The binder covers a stretch of β-sheet on holo-[acyl-carrier-protein] synthase, where exposed isoleucine and phenylalanine side chains lie beside threonines, glutamines and glutamates.

Target sequence: MILGIGTDLCDIRRIESSLERFGDRFTHRVFTDGERGKCDQRAARGPSYARRFAAKEACAKALGTGMSQGVFWRDMEVVNLPSGQPTLNLTGGAREQLARMVPAGHEARLHLTLTDEPPLAQAFVIIEAVPITATS

Starting nanobody sequence: DVQLVESGGGLVQAGGSLRLSCAASGFTVGDHHMYWGRQAPGKGREWVSFIVANSGATAYASSVKGRFTISRDNAKNTLYLQMNNLKPEDTALYYCAKLGDPYKANGGISWGQGTQVTVSS

The predicted pose of the binder on its target:
């Protein structure tokens, strides 16, 4: 079953302006050390940061809270699985909110889709509850 | 060469019904997360109805729950939106979208051009 859906469009040019004007004040407030490490090694940092910004907004919408109720920017980390698949690692208030949404006998499955449609970066987050199987 | 072509929009009286179609090519509809979105004049895009790849689990925006039904026909490679009890607030450009490969870092989103729905009071 679907517990939540969120989408967000982020203007890459606004992210690039924030990077130029505010630098580390912006990136340290919004992004984890891991995210900054990945983004800062890219030839084009702007689109990389913008995709992650949109992912966090989309995730907060999917949680039903927005950036409120203890859900903070850095609690929603964009990471890659070993396969290369992007997903979100939730901590703090974001993890607590996710746990409240999941029915008994179920576990959460997060689906993250990222894209650039310049000048926009887009993210789509799906929170699915799947049954925990007792046999294997 | 992914293509999404919406049809079935038009002018309808409040309380009426429309069925939108999204003919897809370049991919198999059932293998991807897909959704209907809409954009009203002067407003941002919003998602309306969603269908999960493979499982076919569905979700609806609160403003359309109980009135709209998303479905897919894998044999025709087509996504549908049945819209009942239409309200003037439903007036928008409706578009279908395909989420890209979930196993790629930038899977992308493909959008159709949209079909206009106008609900008169």
């Amino acid at each position: 079953m679907i517990l939540g859906i969120g989408t967000d469009l982020c203007d890459i040019r606004r992210i690039e302006s924030s990077l130029e004007r505010f630098g580390d004040r912006f990136t340290h407030r919004v992004f984890t050390d891991g995210e900054r490490g990945k983004c800062d090694q890219r030839a084009a940092r702007g689109p990389s940061y913008a995709r992650r910004f949109a992912a966090k907004e989309a995730c907060a919408k999917a949680l039903g809270t927005g950036m409120s109720q203890g859900v903070f920017w850095r609690d929603m980390e964009v990471v890659n699985l070993p396969s290369g698949q992007p997903t979100l690692n939730l901590t703090g208030g974001a993890r607590e909110q996710l746990a409240r949404m999941v029915p008994a006998g179920h576990e959460a499955r997060l689906h993250l889709t990222l894209t650039d449609e310049p000048p926009l970066a887009q993210a789509f987050v799906i929170i699915e509850a799947v049954p925990i199987t007792a046999t294997s | 060469d992914v293509q999404l072509v919406e049809s079935g929009g038009g002018l309808v009286q409040a309380g009426g019904s429309l069925r939108l179609s999204c003919a897809a090519s370049g991919f198999t509809v059932g293998d991807h997360h897909m959704y209907w979105g809409r954009q009203a004049p002067g407003k941002g895009r919003e998602w309306v109805s969603f269908i999960v790849a493979n499982s076919g689990a569905t979700a609806y925006a609160s403003s359309v729950k109980g009135r709209f039904t998303i479905s897919r026909d894998n044999a025709k490679n087509t996504l549908y939106l049945q819209m009942n009890n239409l309200k003037p607030e439903d007036t928008a450009l409706y578009y279908c979208a395909k989420l890209g490969d979930p196993y790629k870092a930038n899977g992308g989103i493909s959008w159709g051009q949209g079909t206009q729905v106008t609900v008169s009071s």

Residues are numbered sequentially along each chain, not by an antibody scheme. Every structure and binding effect described here is predicted by computation, not measured. The starting nanobody, which has no reliably modelled position on the target, is the initial running best.

Mutant 1 combines Y35L in CDR1 with P102N and G108K in CDR3, and predicted binding stays equally poor. Neither design settles into a dependable pose, so there are no contacts to compare. The starting sequence stays.

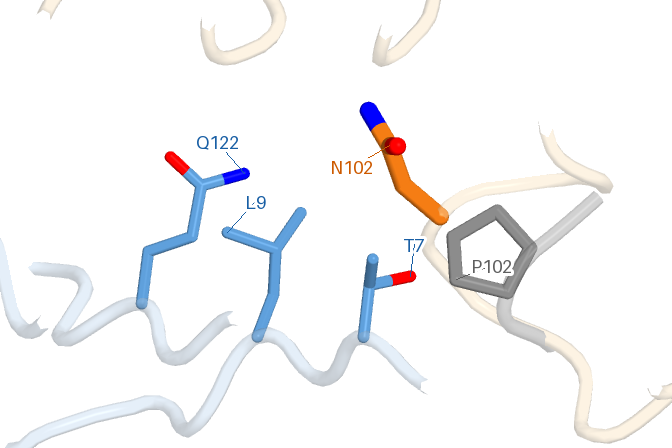
P102N near target Thr7, Leu9 and Gln122, with the old binder laid onto the new pose, the old side chain gray, the new one orange and target residues blue. Each close-up shows one of several predicted models, with close polar atoms joined by dashes; the description keeps to bonds found in a majority of the models.

Mutant 2 pairs A57V in CDR2 with Y103N in CDR3 and is an equally poor predicted binder. Its placement remains uncertain, and neither replacement is kept.

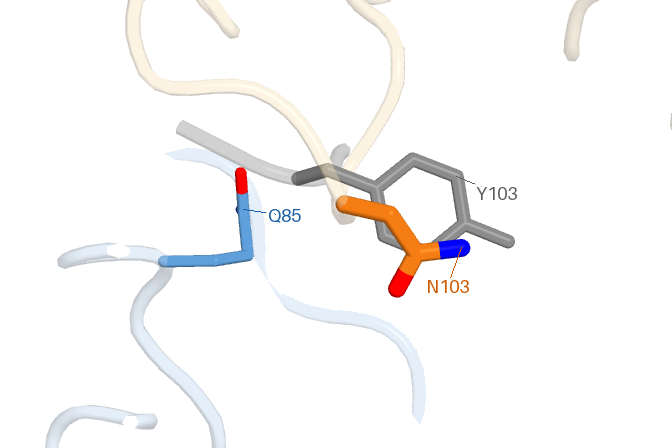
Y103N beside target Gln85.

Mutant 3, with N54K and A57S in CDR2 plus Y103N, is predicted to strengthen binding and becomes the running best. A credible pose appears, in which binder Ser57 rests against target Met1, Ile2 and Glu128 and hydrogen-bonds to the glutamate. Binder Lys54 finds no consistent partner, and Asn103 only grazes target Gly84. A small hydroxyl side chain plausibly suits this partly greasy, partly acidic spot, though serine's contribution is not isolated.

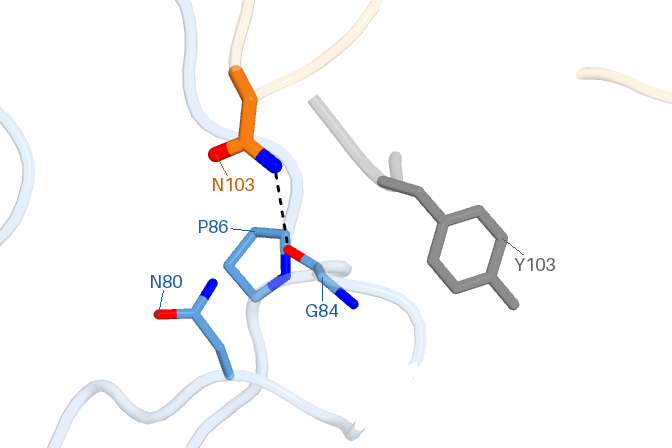
Y103N near target Asn80, Gly84 and Pro86, with the old binder superimposed on the new pose.

Mutant 4 carries N106G in CDR3, and predicted affinity is about unchanged. Binder Asn106 brushes target Asp116, while the glycine brushes target Pro86 and Leu114, so the side chain seems to contribute little here. The running best keeps asparagine.

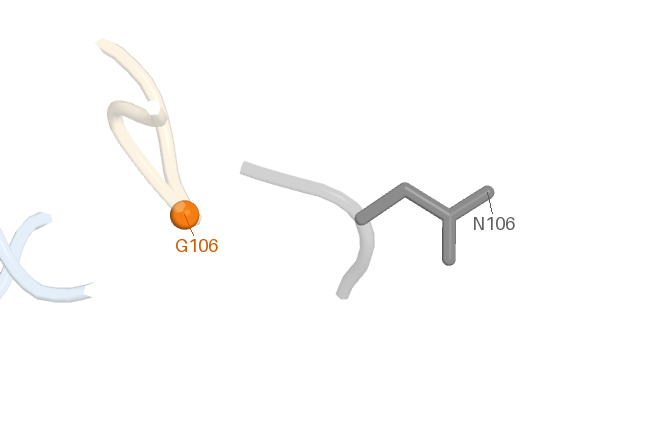
N106G, with the old binder superimposed on the new pose and no target residue near enough to draw.

Mutant 5 introduces A105E in CDR3, and predicted affinity rises. The alanine has no stable contact, whereas the glutamate forms salt bridges with target Arg42, Arg51 and Arg52, a hydrogen bond to Asn80 and a backbone hydrogen bond to Arg51. Nearby, binder Asn103 and Asn106 gain hydrogen bonds to target Ser83 and Thr115, respectively. Placing a negative charge among arginines probably explains the gain, and the replacement is carried forward.

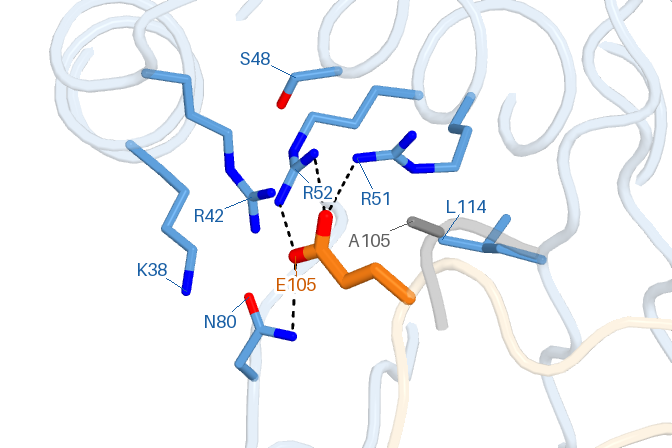
A105E among target Arg42, Arg51, Arg52 and Asn80, with the old binder superimposed on the new pose.

Mutant 6 combines V52M in CDR2 with K104A and E105I in CDR3. It is a better predicted binder, and all three are kept. Binder Met52 retains valine's contact with target Ile2 and exchanges His111 for Glu128, while binder Phe50 gains packing against target Ile2 and Phe124. Binder position 104 stays peripheral. Binder Ile105 gives up the salt bridges and only skims target Asn80, Gly84 and Pro86, and binder Ser55 and Ser57 lose their hydrogen bonds to target Glu128. Better nonpolar packing may outweigh these polar losses, but no single replacement can be credited.

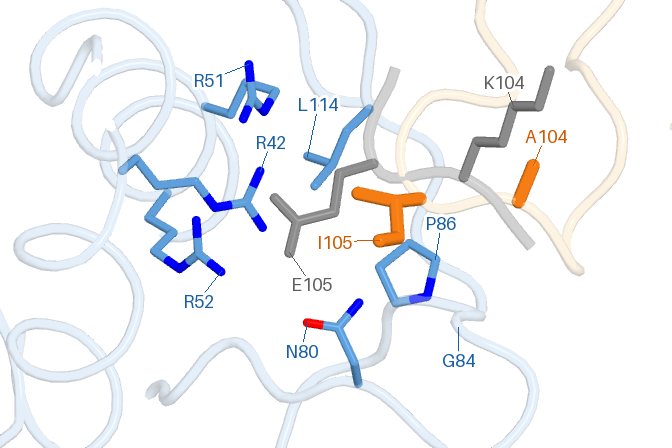
E105I and K104A near target Arg42, Arg51, Arg52, Asn80, Gly84 and Pro86.

Mutant 7 carries G108K alone, and predicted affinity probably falls. The backbone of binder Gly108 hydrogen-bonds to that of target Leu114; lysine loses this bond and sits loosely by target Thr113 and Thr115. Glycine may let the loop approach the strand more closely, and it stays.

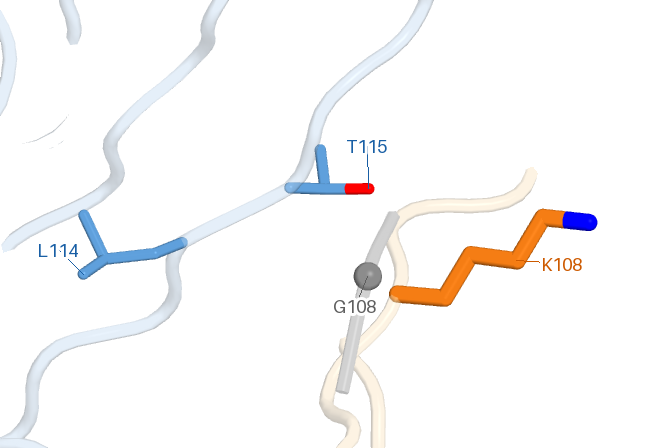
G108K beside target Leu114 and Thr115.

Mutant 8, with P102N, G107M and G108N in CDR3, is predicted to weaken binding and is dropped. Binder Asn102 trades proline's packing on target Gln85 for a backbone hydrogen bond. Binder Met107 lies against target Gln85, Pro86 and Thr113, where glycine makes little contact, and Asn108 bonds to target Thr115 instead of the Leu114 backbone. The added contacts apparently do not repay the lost backbone pairing or altered loop flexibility.

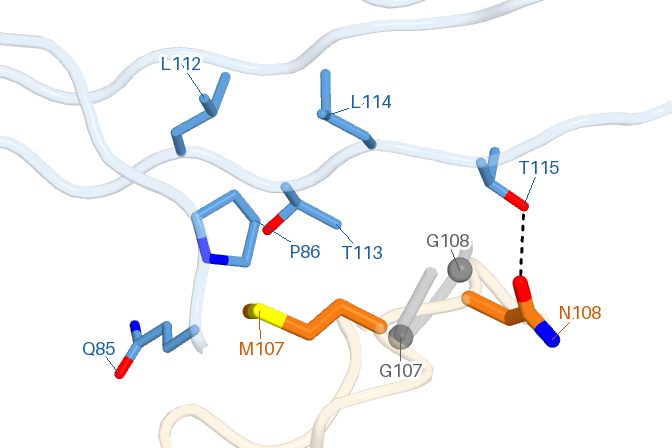
G107M and G108N near target Gln85, Pro86 and Leu112 through Thr115.

Mutant 9 pairs N106Y with G108S and is probably a poorer predicted binder. Unlike the loosely placed asparagine, binder Tyr106 leans on target Arg51 and Asp116 and hydrogen-bonds to the aspartate. Binder Ser108 makes a backbone hydrogen bond to target Thr115, but the pairing with target Leu114 is again lost, which may offset those gains. Neither replacement is kept.

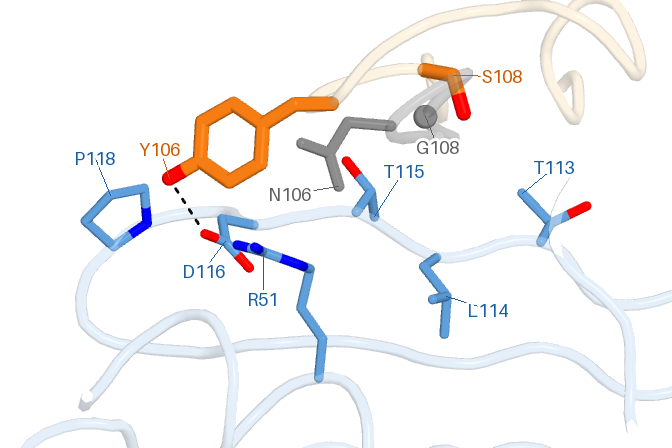
N106Y and G108S near target Arg51, Leu114, Thr115 and Asp116.

Mutant 10, with N103S and G107N in CDR3, is expected to enhance affinity slightly and becomes the running best. Binder position 103 loses its faint contact with target Ser83 and Gln85, while Asn107 extends glycine's light touch on target Leu114 to Pro86, Leu112 and Thr113. Elsewhere, binder Arg45 gains a salt bridge with target Glu117, and binder Leu99 meets target Thr113. The small benefit may come indirectly, from how the nanobody sits.

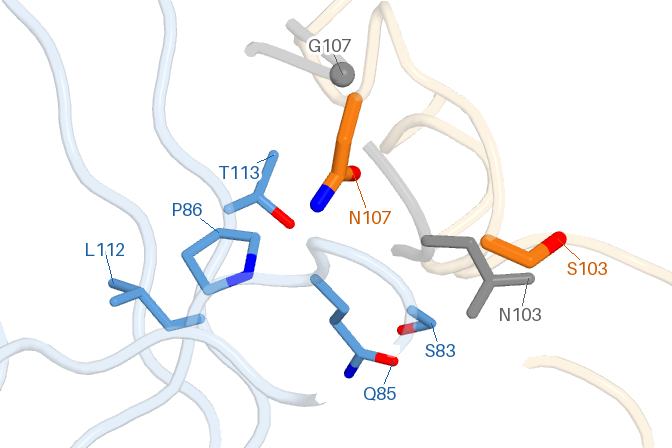
G107N and N103S near target Ser83, Gln85, Pro86, Leu112 and Thr113.

Mutant 11 carries Y35L and P102Q, and predicted affinity falls sharply. Binder Tyr35 presses against target Phe124, which leucine hardly reaches. The pose changes too, with binder Gln102 on target Lys61, whereas proline lies on Gln85. Losing either the aromatic ring or proline's rigidity could be responsible, and both original residues stay.

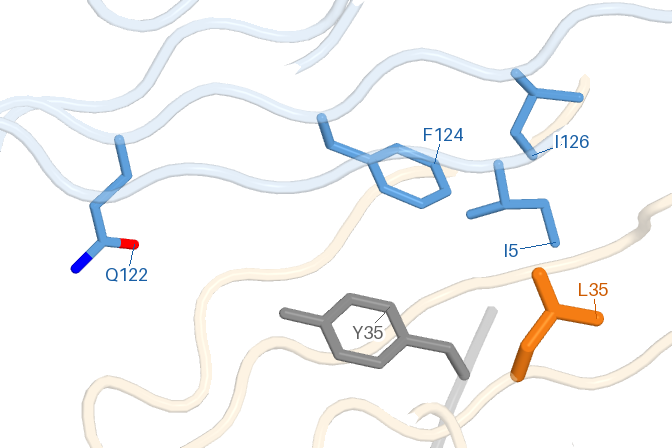
Y35L near target Ile5, Gln122, Phe124 and Ile126.

Mutant 12 combines F50W in CDR2 with N107T and G108H. It is a far poorer predicted binder and is discarded. In the running best, binder Phe50 nestles among target Ile2, Ile5, Phe124 and Ile126, while binder Asn107 and Gly108 lie lightly along the strand around target Thr113. The mutant has no trustworthy pose, so crowding by tryptophan or histidine is only a guess.

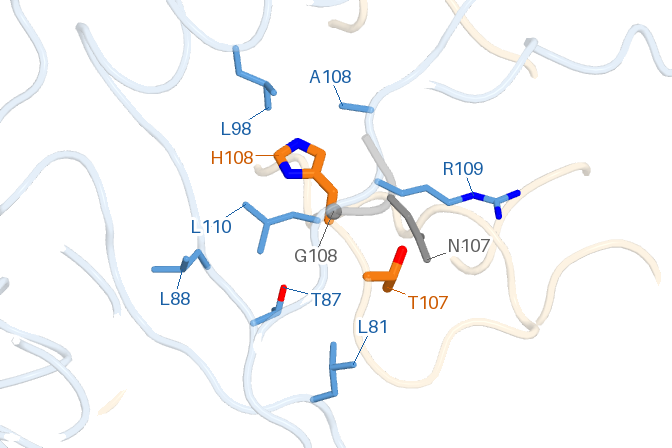
G108H and N107T near target Leu81, Thr87, Leu88 and Arg109, with the old binder superimposed on the new pose.

Mutant 13, L99T alone in CDR3, is predicted to weaken binding greatly. Leucine spans target Thr113 and Phe124, but the shorter, more polar threonine reaches only Thr113. Binder Pro102 and Ile109 also lose their packing against target Gln85 and Gln122, respectively. A new hydrogen bond from binder His33 to target His111 appears a poor substitute for this nonpolar coverage, and leucine stays.

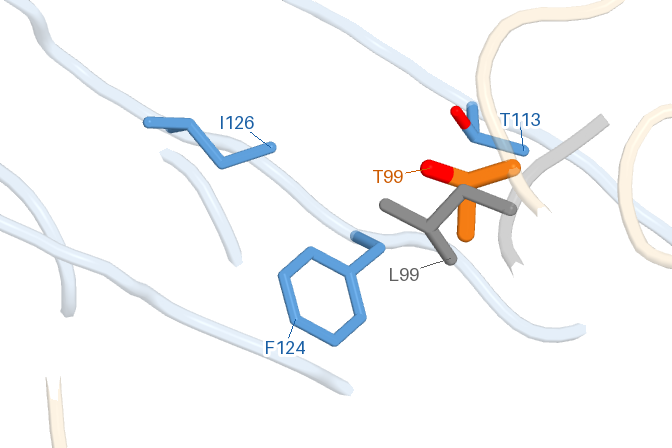
L99T near target Thr113, Phe124 and Ile126.

Mutant 14 combines Y35V, F50I and P102N and is expected to reduce affinity. Binder Val35 still meets target Phe124, but Ile50 keeps only target Ile5 and Ile126, losing Ile2 and Phe124. Binder Asn102 holds target Gln85 more loosely than proline does. Small branched side chains probably cover the sheet less well than rings, although their effect is not isolated. The running best stands.

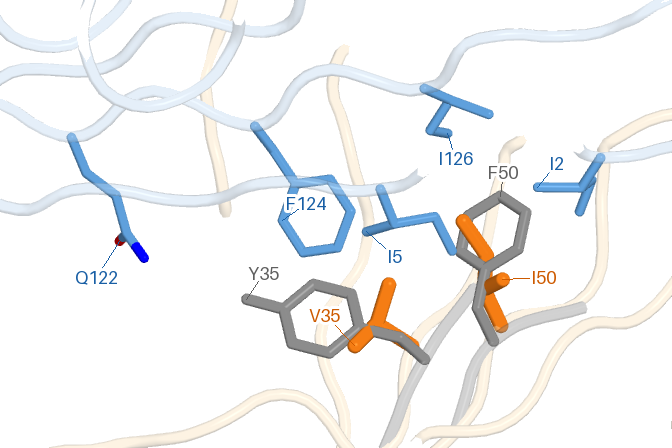
F50I and Y35V near target Ile2, Ile5, Phe124 and Ile126.

With M52V and N107S, mutant 15 shows a large fall in predicted affinity and is set aside. Binder Val52 keeps target Ile2 but loses Glu128, and binder Phe50 lets go of target Ile2 and Phe124, reversing its gain in mutant 6. This suggests that methionine helps seat Phe50. Binder Ser107 gains packing on target Pro86 and a hydrogen bond to the Leu114 backbone, apparently without compensating.

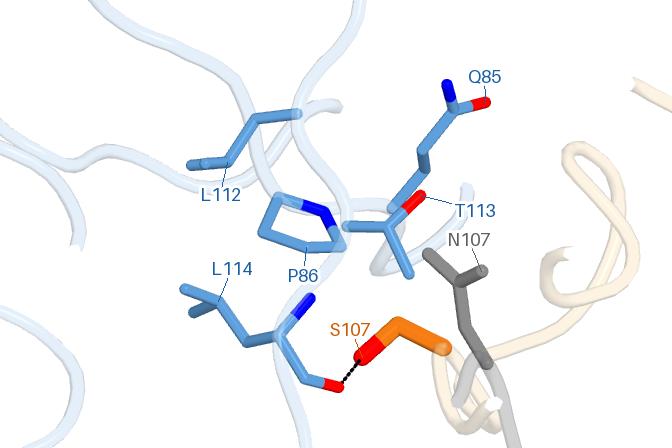
N107S near target Gln85, Pro86 and Leu112 through Leu114.

Mutant 16 pairs Y35L with A59D in CDR2 and is a much poorer predicted binder. Leucine preserves the contact with target Phe124, and aspartate adds target Ile5 to alanine's contact with Ile2, so these contacts alone do not explain the result. Burying a charge against isoleucines is a likely cost, as is losing the tyrosine ring, and binder Arg45 also loses its salt bridge. Neither replacement is kept.

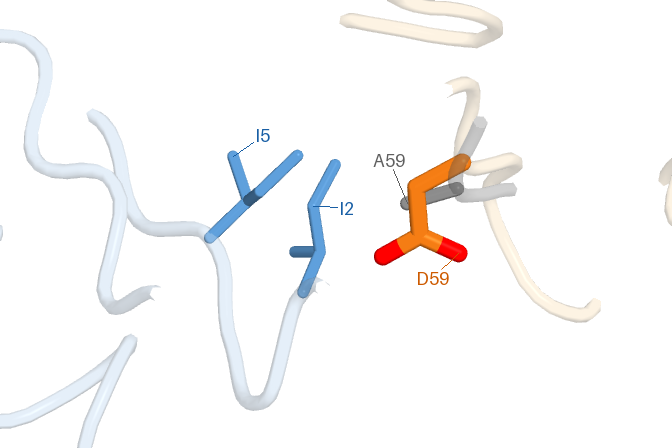
A59D beside target Ile2 and Ile5.

Mutant 17 carries G108Q, and predicted affinity falls. Binder Gly108 now only brushes target Thr113, Leu114 and Thr115, and glutamine makes no firmer contact. Elsewhere, binder Arg45 loses target Glu117 and binder Ser57 loses target Ile2. A side chain here may distort the loop and shift the wider interface, so glycine stays.

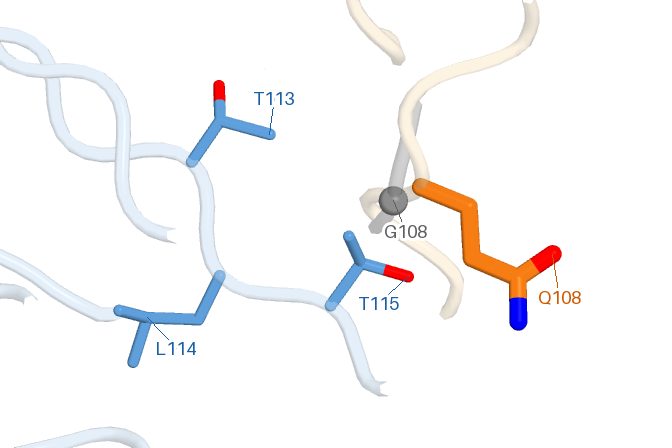
G108Q near target Thr113, Leu114 and Thr115.

The overall best is mutant 10, which carries V52M, N54K, A57S, Y103S, K104A, A105I and G107N relative to the start. It is a far better predicted binder than the starting nanobody, and its interface is modelled with moderate confidence.

Final sequence: DVQLVESGGGLVQAGGSLRLSCAASGFTVGDHHMYWGRQAPGKGREWVSFIMAKSGSTAYASSVKGRFTISRDNAKNTLYLQMNNLKPEDTALYYCAKLGDPSAINNGISWGQGTQVTVSS

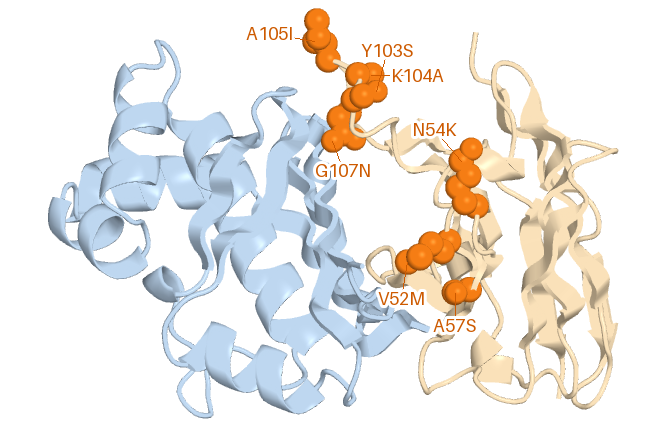
The final complex, with the target pale blue, the binder pale orange and side chains that differ from the start shown as orange spheres.

Against this target, the predictions favor broad nonpolar coverage of the sheet. Binder Tyr35, Phe50 and Leu99 converge on target Phe124, with aromatic rings apparently preferred at the first two positions and leucine over threonine at the third. Long, flexible Met52 and small, uncharged Ser57 and Ala59 cover target Ile2, while binder Trp47 covers target Ile5 and Thr7. Around this core, binder Pro102 rests on target Gln85, binder Ile109 spans target Thr113, Thr115 and Gln122, and framework Arg45 and Trp111 engage target Glu117.

The predictions also favor glycine at binder position 108. They argue against shortening Leu99 and, less certainly because those replacements come in combinations, against shrinking Tyr35, Phe50 or Met52 or putting an acid at position 59. Salt bridges to the target's arginine cluster appear helpful but dispensable, and extra hydrogen bonds do not make up for lost packing in these models.